The target was a bacterial HTH arsR-type domain-containing protein.

Target sequence: MNTMKKSAELFKLLSVDKRIEIIEILKKKDSCVSGIADALGVTQSAVSQHLRVLKSAGLVIDKKDGYYVYYSLNRDALEACRQRLNRICACGCLEGGKTGKSSKCS

Starting nanobody, numbered sequentially along its chain: QVQLVESGGGMVQPGGSLRLSCAASGFTFDDYTMSWVRRAPGKGPEWVSTINYLLDVTNYADSVKGRFTISRDNAKNTLYLQMNSLKPEDTALYYCAADPAEDDFEHWGQGTQVTVSS

Modelled complex:
Amino acid sequence: MNTMKKSAELFKLLSVDKRIEIIEILKKKDSCVSGIADALGVTQSAVSQHLRVLKSAGLVIDKKDGYYVYYSLNRDALEACRQRLNRICACGCLEGGKTGKSSKCS
Amino acid sequence: QVQLVESGGGMVQPGGSLRLSCAASGFTFDDYTMSWVRRAPGKGPEWVSTINYLLDVTNYADSVKGRFTISRDNAKNTLYLQMNSLKPEDTALYYCAADPAEDDFEHWGQGTQVTVSS
């Protein structure tokens, strides 16, 4: 899978509102499935499915602590997401060269 | 048929370094999250490090953080583990694992032995 297809996969998985909400919860503190489900008013099964996708993408890390699995946000992964989006937005069409002549969008 | 072949193990003194390699074949290497897992004498498997398939983001067990570096070369279908500042507790059989499902490792190599002793 090439870099462009991997970027598209990343943005597709982030296009789900509940996954963004989970990320926002984890920015504040590490949480288990039940805590996230309570905060969002959704089932634990639904949260677990979203967390599986987020973990597969590298955006969250799970850690077993006794009887519970806690999820934390992978900040390096969030920075990688930001950089990929910035590359898309930095096409040169908006900032052009010093002359502007070389900034042609096709 | 999936094959994972680890190499680069050996005997080294405390404070030394080793670089492990894992040659992969039989699957699309680029699409797999790859991990190193180790098993010390008399103990069960211990996860060491993971490199994510999508973002190449790395993660490490607390016991190795700052000393070990996981990397991959997708052009050569090879996973690496650079091990620095080795300690006697790093003595173990090291396995390379491929995990398309991220929760359970689907494929394992036979392992390469690392021994750290005076």

All structures and binding effects were computed, not measured.

The first variant was Y53H/L54V/A101D, and its predicted outcome was a loss of affinity. In the binder's CDR2, Y53 had hydrogen-bonded to target E9, while L54 lay against target K6, E9, L10 and A57. A101, in CDR3, had no stable partner. Shrinking both CDR2 side chains may have loosened the fit, but the variant could not be placed reliably and no single edit could be blamed.

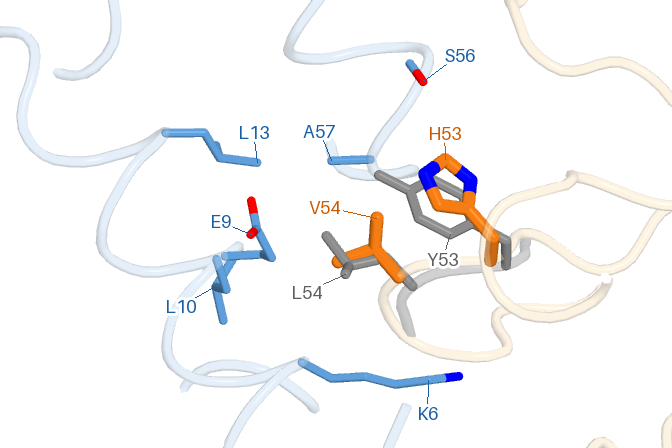
L54V and Y53H near target K6, E9, L10 and A57, with old side chains gray, new ones orange and target residues blue. Only one of the repeated predictions is pictured each time, with dashes for its possible hydrogen bonds; the description keeps to bonds found in a majority of the models.

For A101I, predicted affinity declined. The alanine had no lasting contact to lose, and the variant's position was uncertain, so the contacts offered no explanation. The starting design was kept.

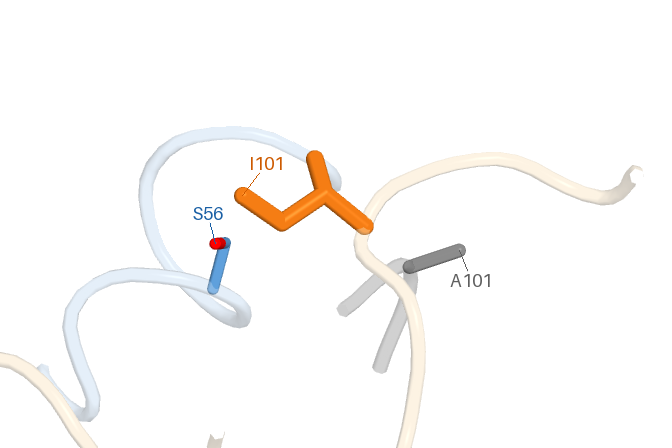
A101I laid onto the earlier design's pose, near target S56.

T33S/P100K/E102A seemed to help predicted binding. In CDR1, serine gave up threonine's faint contact with target S56. In CDR3, K100 began to graze that residue, and position 102 went from brushing target V53 and S56 to brushing R52 and S56. Such light contacts explained little, although replacing proline may have relaxed the loop. All three edits were carried forward.

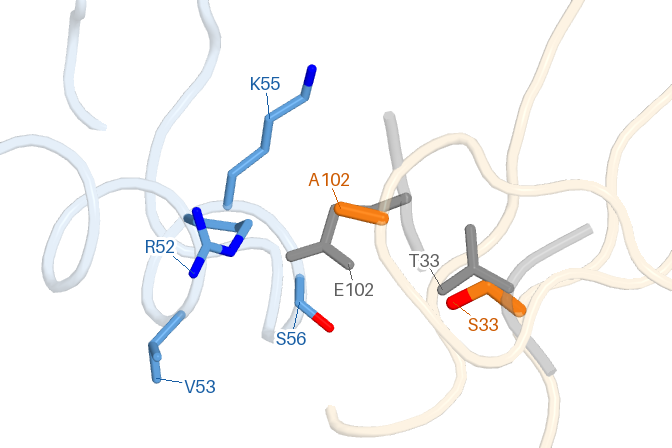
E102A and T33S with target R52, V53, K55 and S56.

With D30N/D31E/D103K in place, the binder was predicted to underperform the best design so far. In CDR1, D30 and D31 had hydrogen-bonded to the backbone of target M1, and in CDR3, D103 had formed a salt bridge with target K55. A lysine facing another lysine could be repelled, though the edits were not separated and no dependable complex emerged.

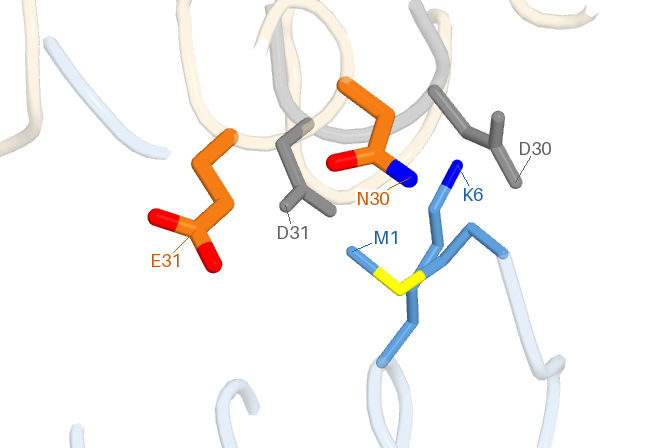
D30N and D31E beside target M1 and K6.

For Y53H alone, the prediction was a loss of affinity. Tyrosine had both rested against target E9 and hydrogen-bonded to it. The shorter histidine may have been unable to do both, but its contacts remained unresolved.

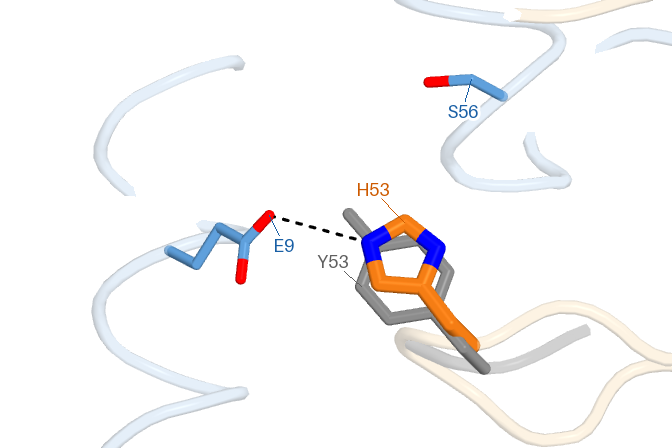
Y53H with target E9 and S56.

For Y53H/L54I/A102D, modelled affinity fell sharply, and the binder found no convincing position. Besides losing the tyrosine, it took on a differently branched side chain where L54 had fitted against target L10 and A57, and a charge where A102 had skimmed target R52 and S56. Either could have added to the cost.

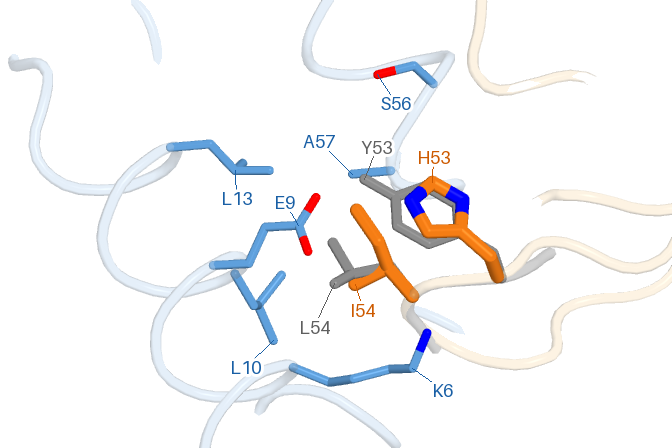
L54I and Y53H near target K6, E9, L10 and A57.

Y53L seemed to hurt predicted binding. Leucine lacks the ring and hydroxyl that tyrosine had presented to target E9. The new arrangement was uncertain, but together with Y53H this suggested that neither hydrophobic bulk nor a small polar ring was enough.

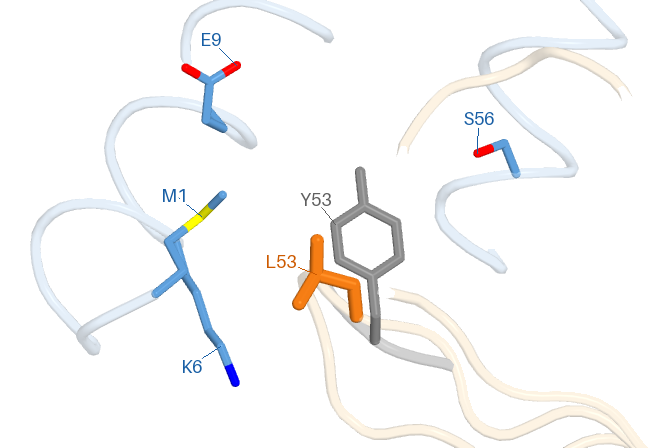
Y53L with target M1, K6, E9 and S56.

With V57H in place, the binder fell far below the best design so far in predicted affinity. This CDR2 valine had nestled against target G58, D76 and A77. A larger, more polar ring may not have fitted so close to the target's backbone, although there was no trustworthy structure to confirm it.

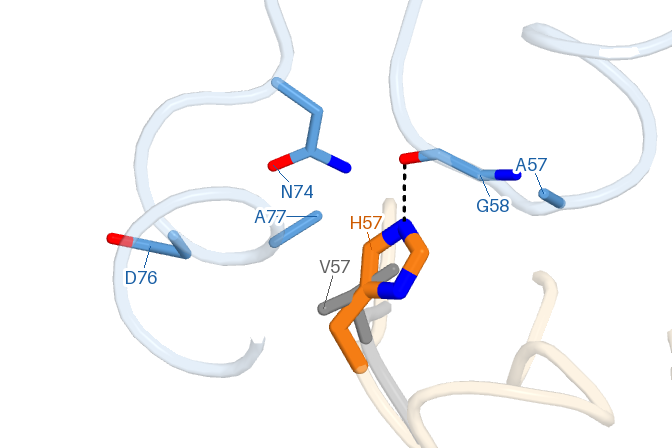
V57H near target G58, N74, D76 and A77.

Next came N52F, with a predicted gain of affinity. In CDR2, asparagine's hydrogen bond to the backbone of target S56 gave way to a ring lying across S56, A57 and G58. These small target residues leave the backbone accessible, and covering them was plausibly worth more than a hydrogen bond that water could also supply. The edit was kept.

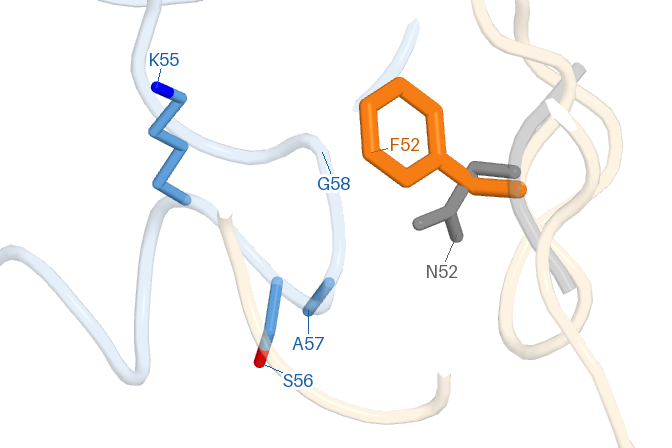
N52F beside target K55, S56, A57 and G58.

For D30E/F52Q/L54M, computed affinity dropped steeply. The variant lengthened the acid near target M1, removed the ring over target S56 to G58, and put flexible methionine where leucine had met target L10. Poorer CDR2 packing was a reasonable guess, but the complex could not be modelled with confidence.

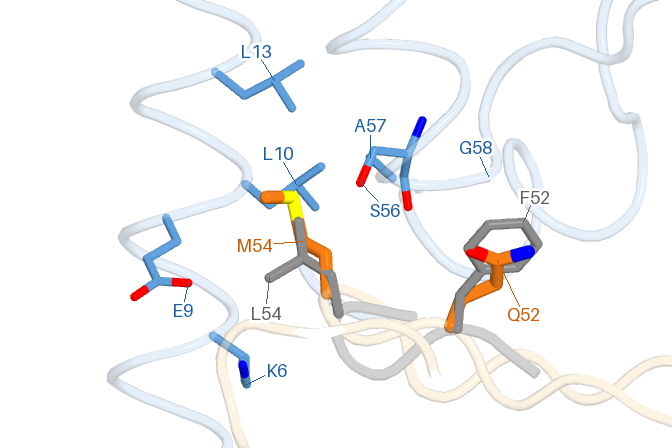
L54M and F52Q with target E9, L10, S56, A57 and G58.

D99S appeared to help predicted binding greatly. Neither aspartate nor serine at this CDR3 position made a lasting target contact, yet the backbone of nearby binder A102 gained a hydrogen bond to target S56. The smaller, uncharged residue may have let the loop settle against the target helix. This became the best design so far.

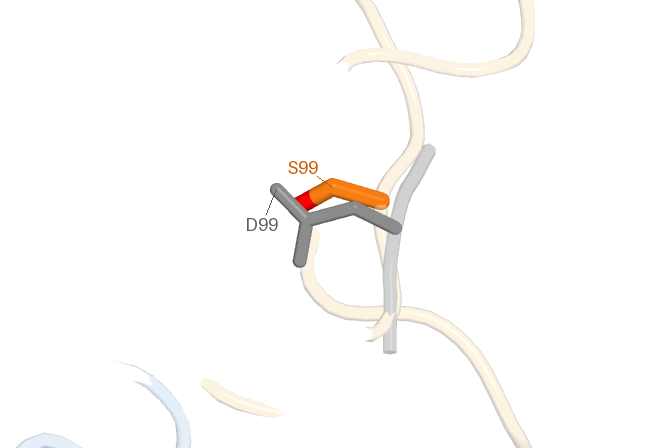
D99S, with no target residue close enough to be drawn.

With A101I in this newer background, the binder roughly matched the best design so far in predicted affinity. Alanine had only brushed target R52 and S56. Isoleucine leaned on R52, but binder A102 lost its backbone hydrogen bond to that residue, perhaps cancelling the benefit. The edit was not kept, though its earlier cost had disappeared, a reminder that context matters.

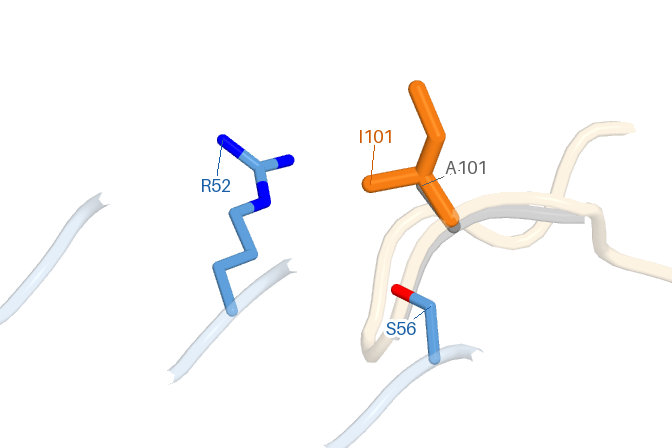
A101I beside target R52 and S56.

The reversion F52N gave a predicted loss of affinity. Asparagine regained its hydrogen bond to the backbone of target S56 and still touched G58, but the packing over S56 and A57 went, as did the bond from binder A102 to target R52. The ring had now been preferred both before and after D99S.

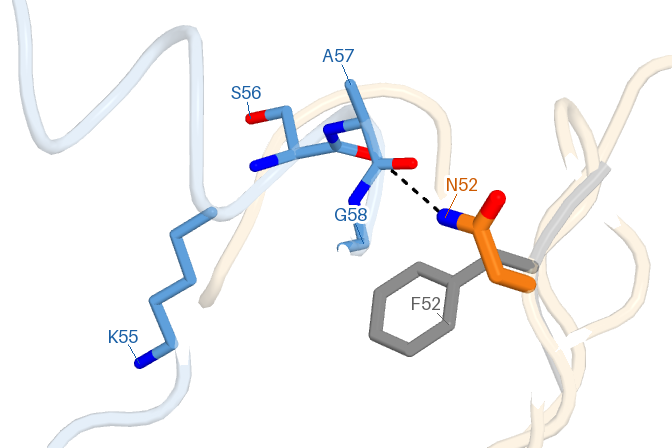
F52N with target K55, S56, A57 and G58.

For D30E, predicted affinity held about steady. Glutamate preserved the backbone hydrogen bond to target K6 and reached target N2, touching it and adding a hydrogen bond. Contacts so near a chain end may be too mobile to add much, and the binder kept D30.

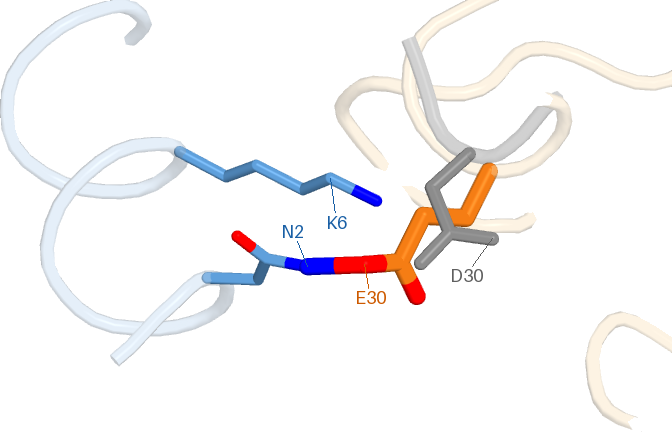
D30E near target N2 and K6.

F52N/S99T/A101D seemed to hurt predicted binding badly. Asparagine traded much of the ring's packing for hydrogen bonds to the backbone of target S56 and A57. Binder T99, like serine, had no steady partner, and D101 grazed target S56 but no longer R52. Since F52N alone had cost less, the CDR3 edits probably contributed, perhaps through loop shape.

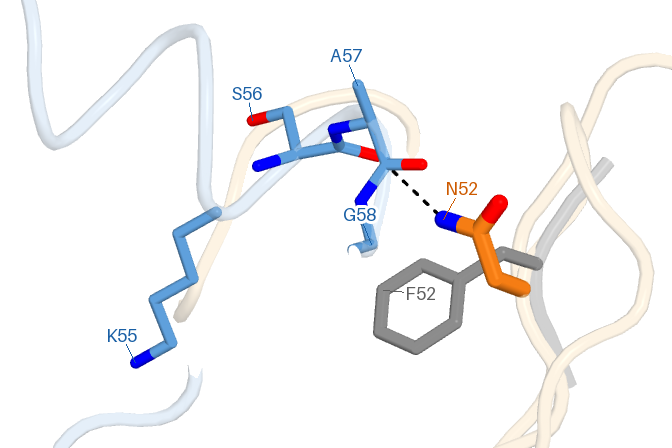
F52N near target K55 through G58.

With F52W/N59S/D103E in place, the binder was predicted to trail the best design so far by a wide margin. Tryptophan extended the ring's contacts to target K55, and E103 retained the salt bridge to that lysine while still lying near the like charge of target D62. However, S59 in CDR2 lost asparagine's contact with target I61, and binder A102 lost its bond to target R52. The missing contacts or the added bulk could have been responsible.

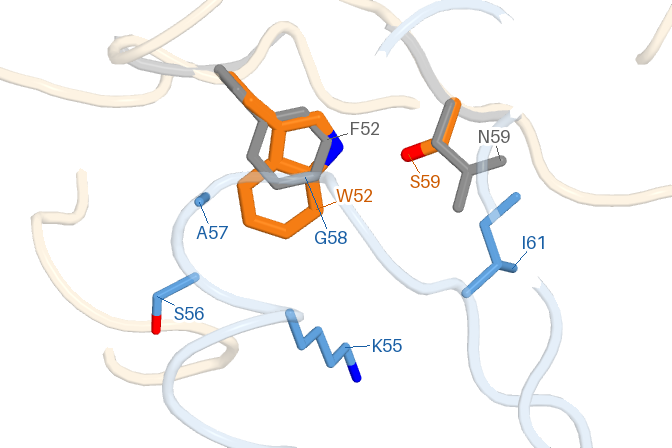
F52W and N59S with target K55, S56, A57, G58 and I61.

For D30N/L54F/K100N, the predicted outcome was a large loss of affinity. Binder N30 kept the backbone bond to target K6, and N100 gave up only a glancing contact with target S56. F54 reached target L13, L59 and C81 but abandoned K6, E9 and the backbone bond to R84. Binder Y53 also parted from target E9, and binder L55 from target L10, although each found another contact. The larger ring may have displaced CDR2.

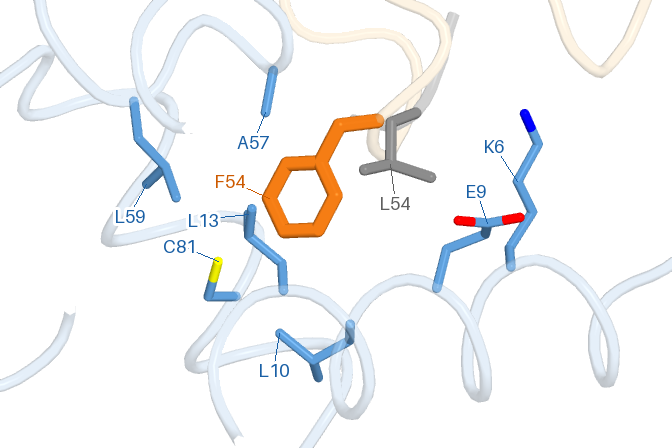
L54F among target K6, E9, L10, L13, A57, L59 and C81.

For F52Y, modelled affinity was essentially unchanged. Tyrosine still covered target A57 and G58, though no longer S56, suggesting that the ring mattered and the hydroxyl brought no net benefit. Phenylalanine stayed.

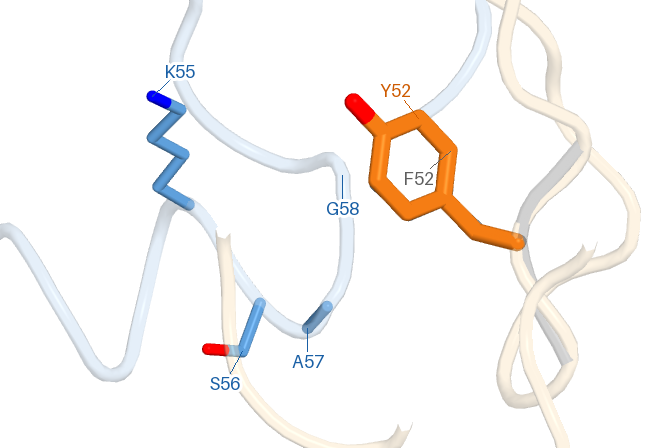
F52Y beside target K55, S56, A57 and G58.

The best design overall carried T33S/N52F/D99S/P100K/E102A. It was predicted to bind far better than the starting nanobody, with moderate confidence in its interface.

Final sequence: QVQLVESGGGMVQPGGSLRLSCAASGFTFDDYSMSWVRRAPGKGPEWVSTIFYLLDVTNYADSVKGRFTISRDNAKNTLYLQMNSLKPEDTALYYCAASKAADDFEHWGQGTQVTVSS

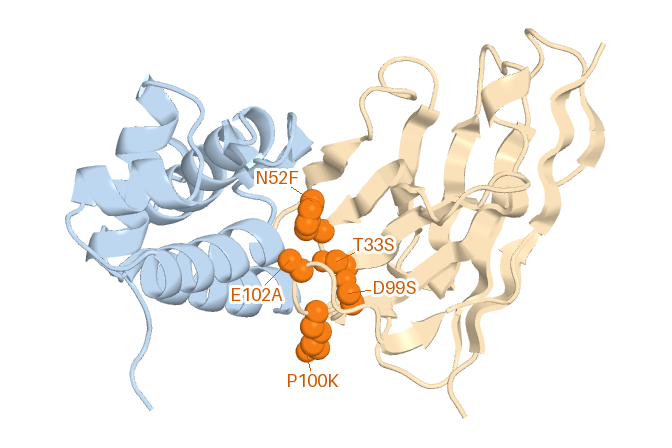
The whole final complex, with the target pale blue, the binder pale orange and side chains that differ from the start as orange spheres.

The predictions favored an interface carried by the binder's CDR2: phenylalanine or tyrosine at 52 over target A57 and G58, tyrosine at 53 against target E9, and compact valine at 57 against target D76 and A77. Binder L54 and L55 covered the hydrophobic patch around target L10, and binder N59 met target I61, although 54 and 59 were only edited in combinations and 55 never was. In CDR3, the predictions favored small, neutral serine at 99, with the A102 backbone bonding to target R52 and S56 and an acid at 103 pairing with target K55. They argued against histidine or leucine at binder position 53, histidine at 57 and asparagine at 52. Less certainly, because other edits came with them, they also disfavored replacing L54, shortening N59, placing aspartate at 101 or 102, and reversing the charge at 103.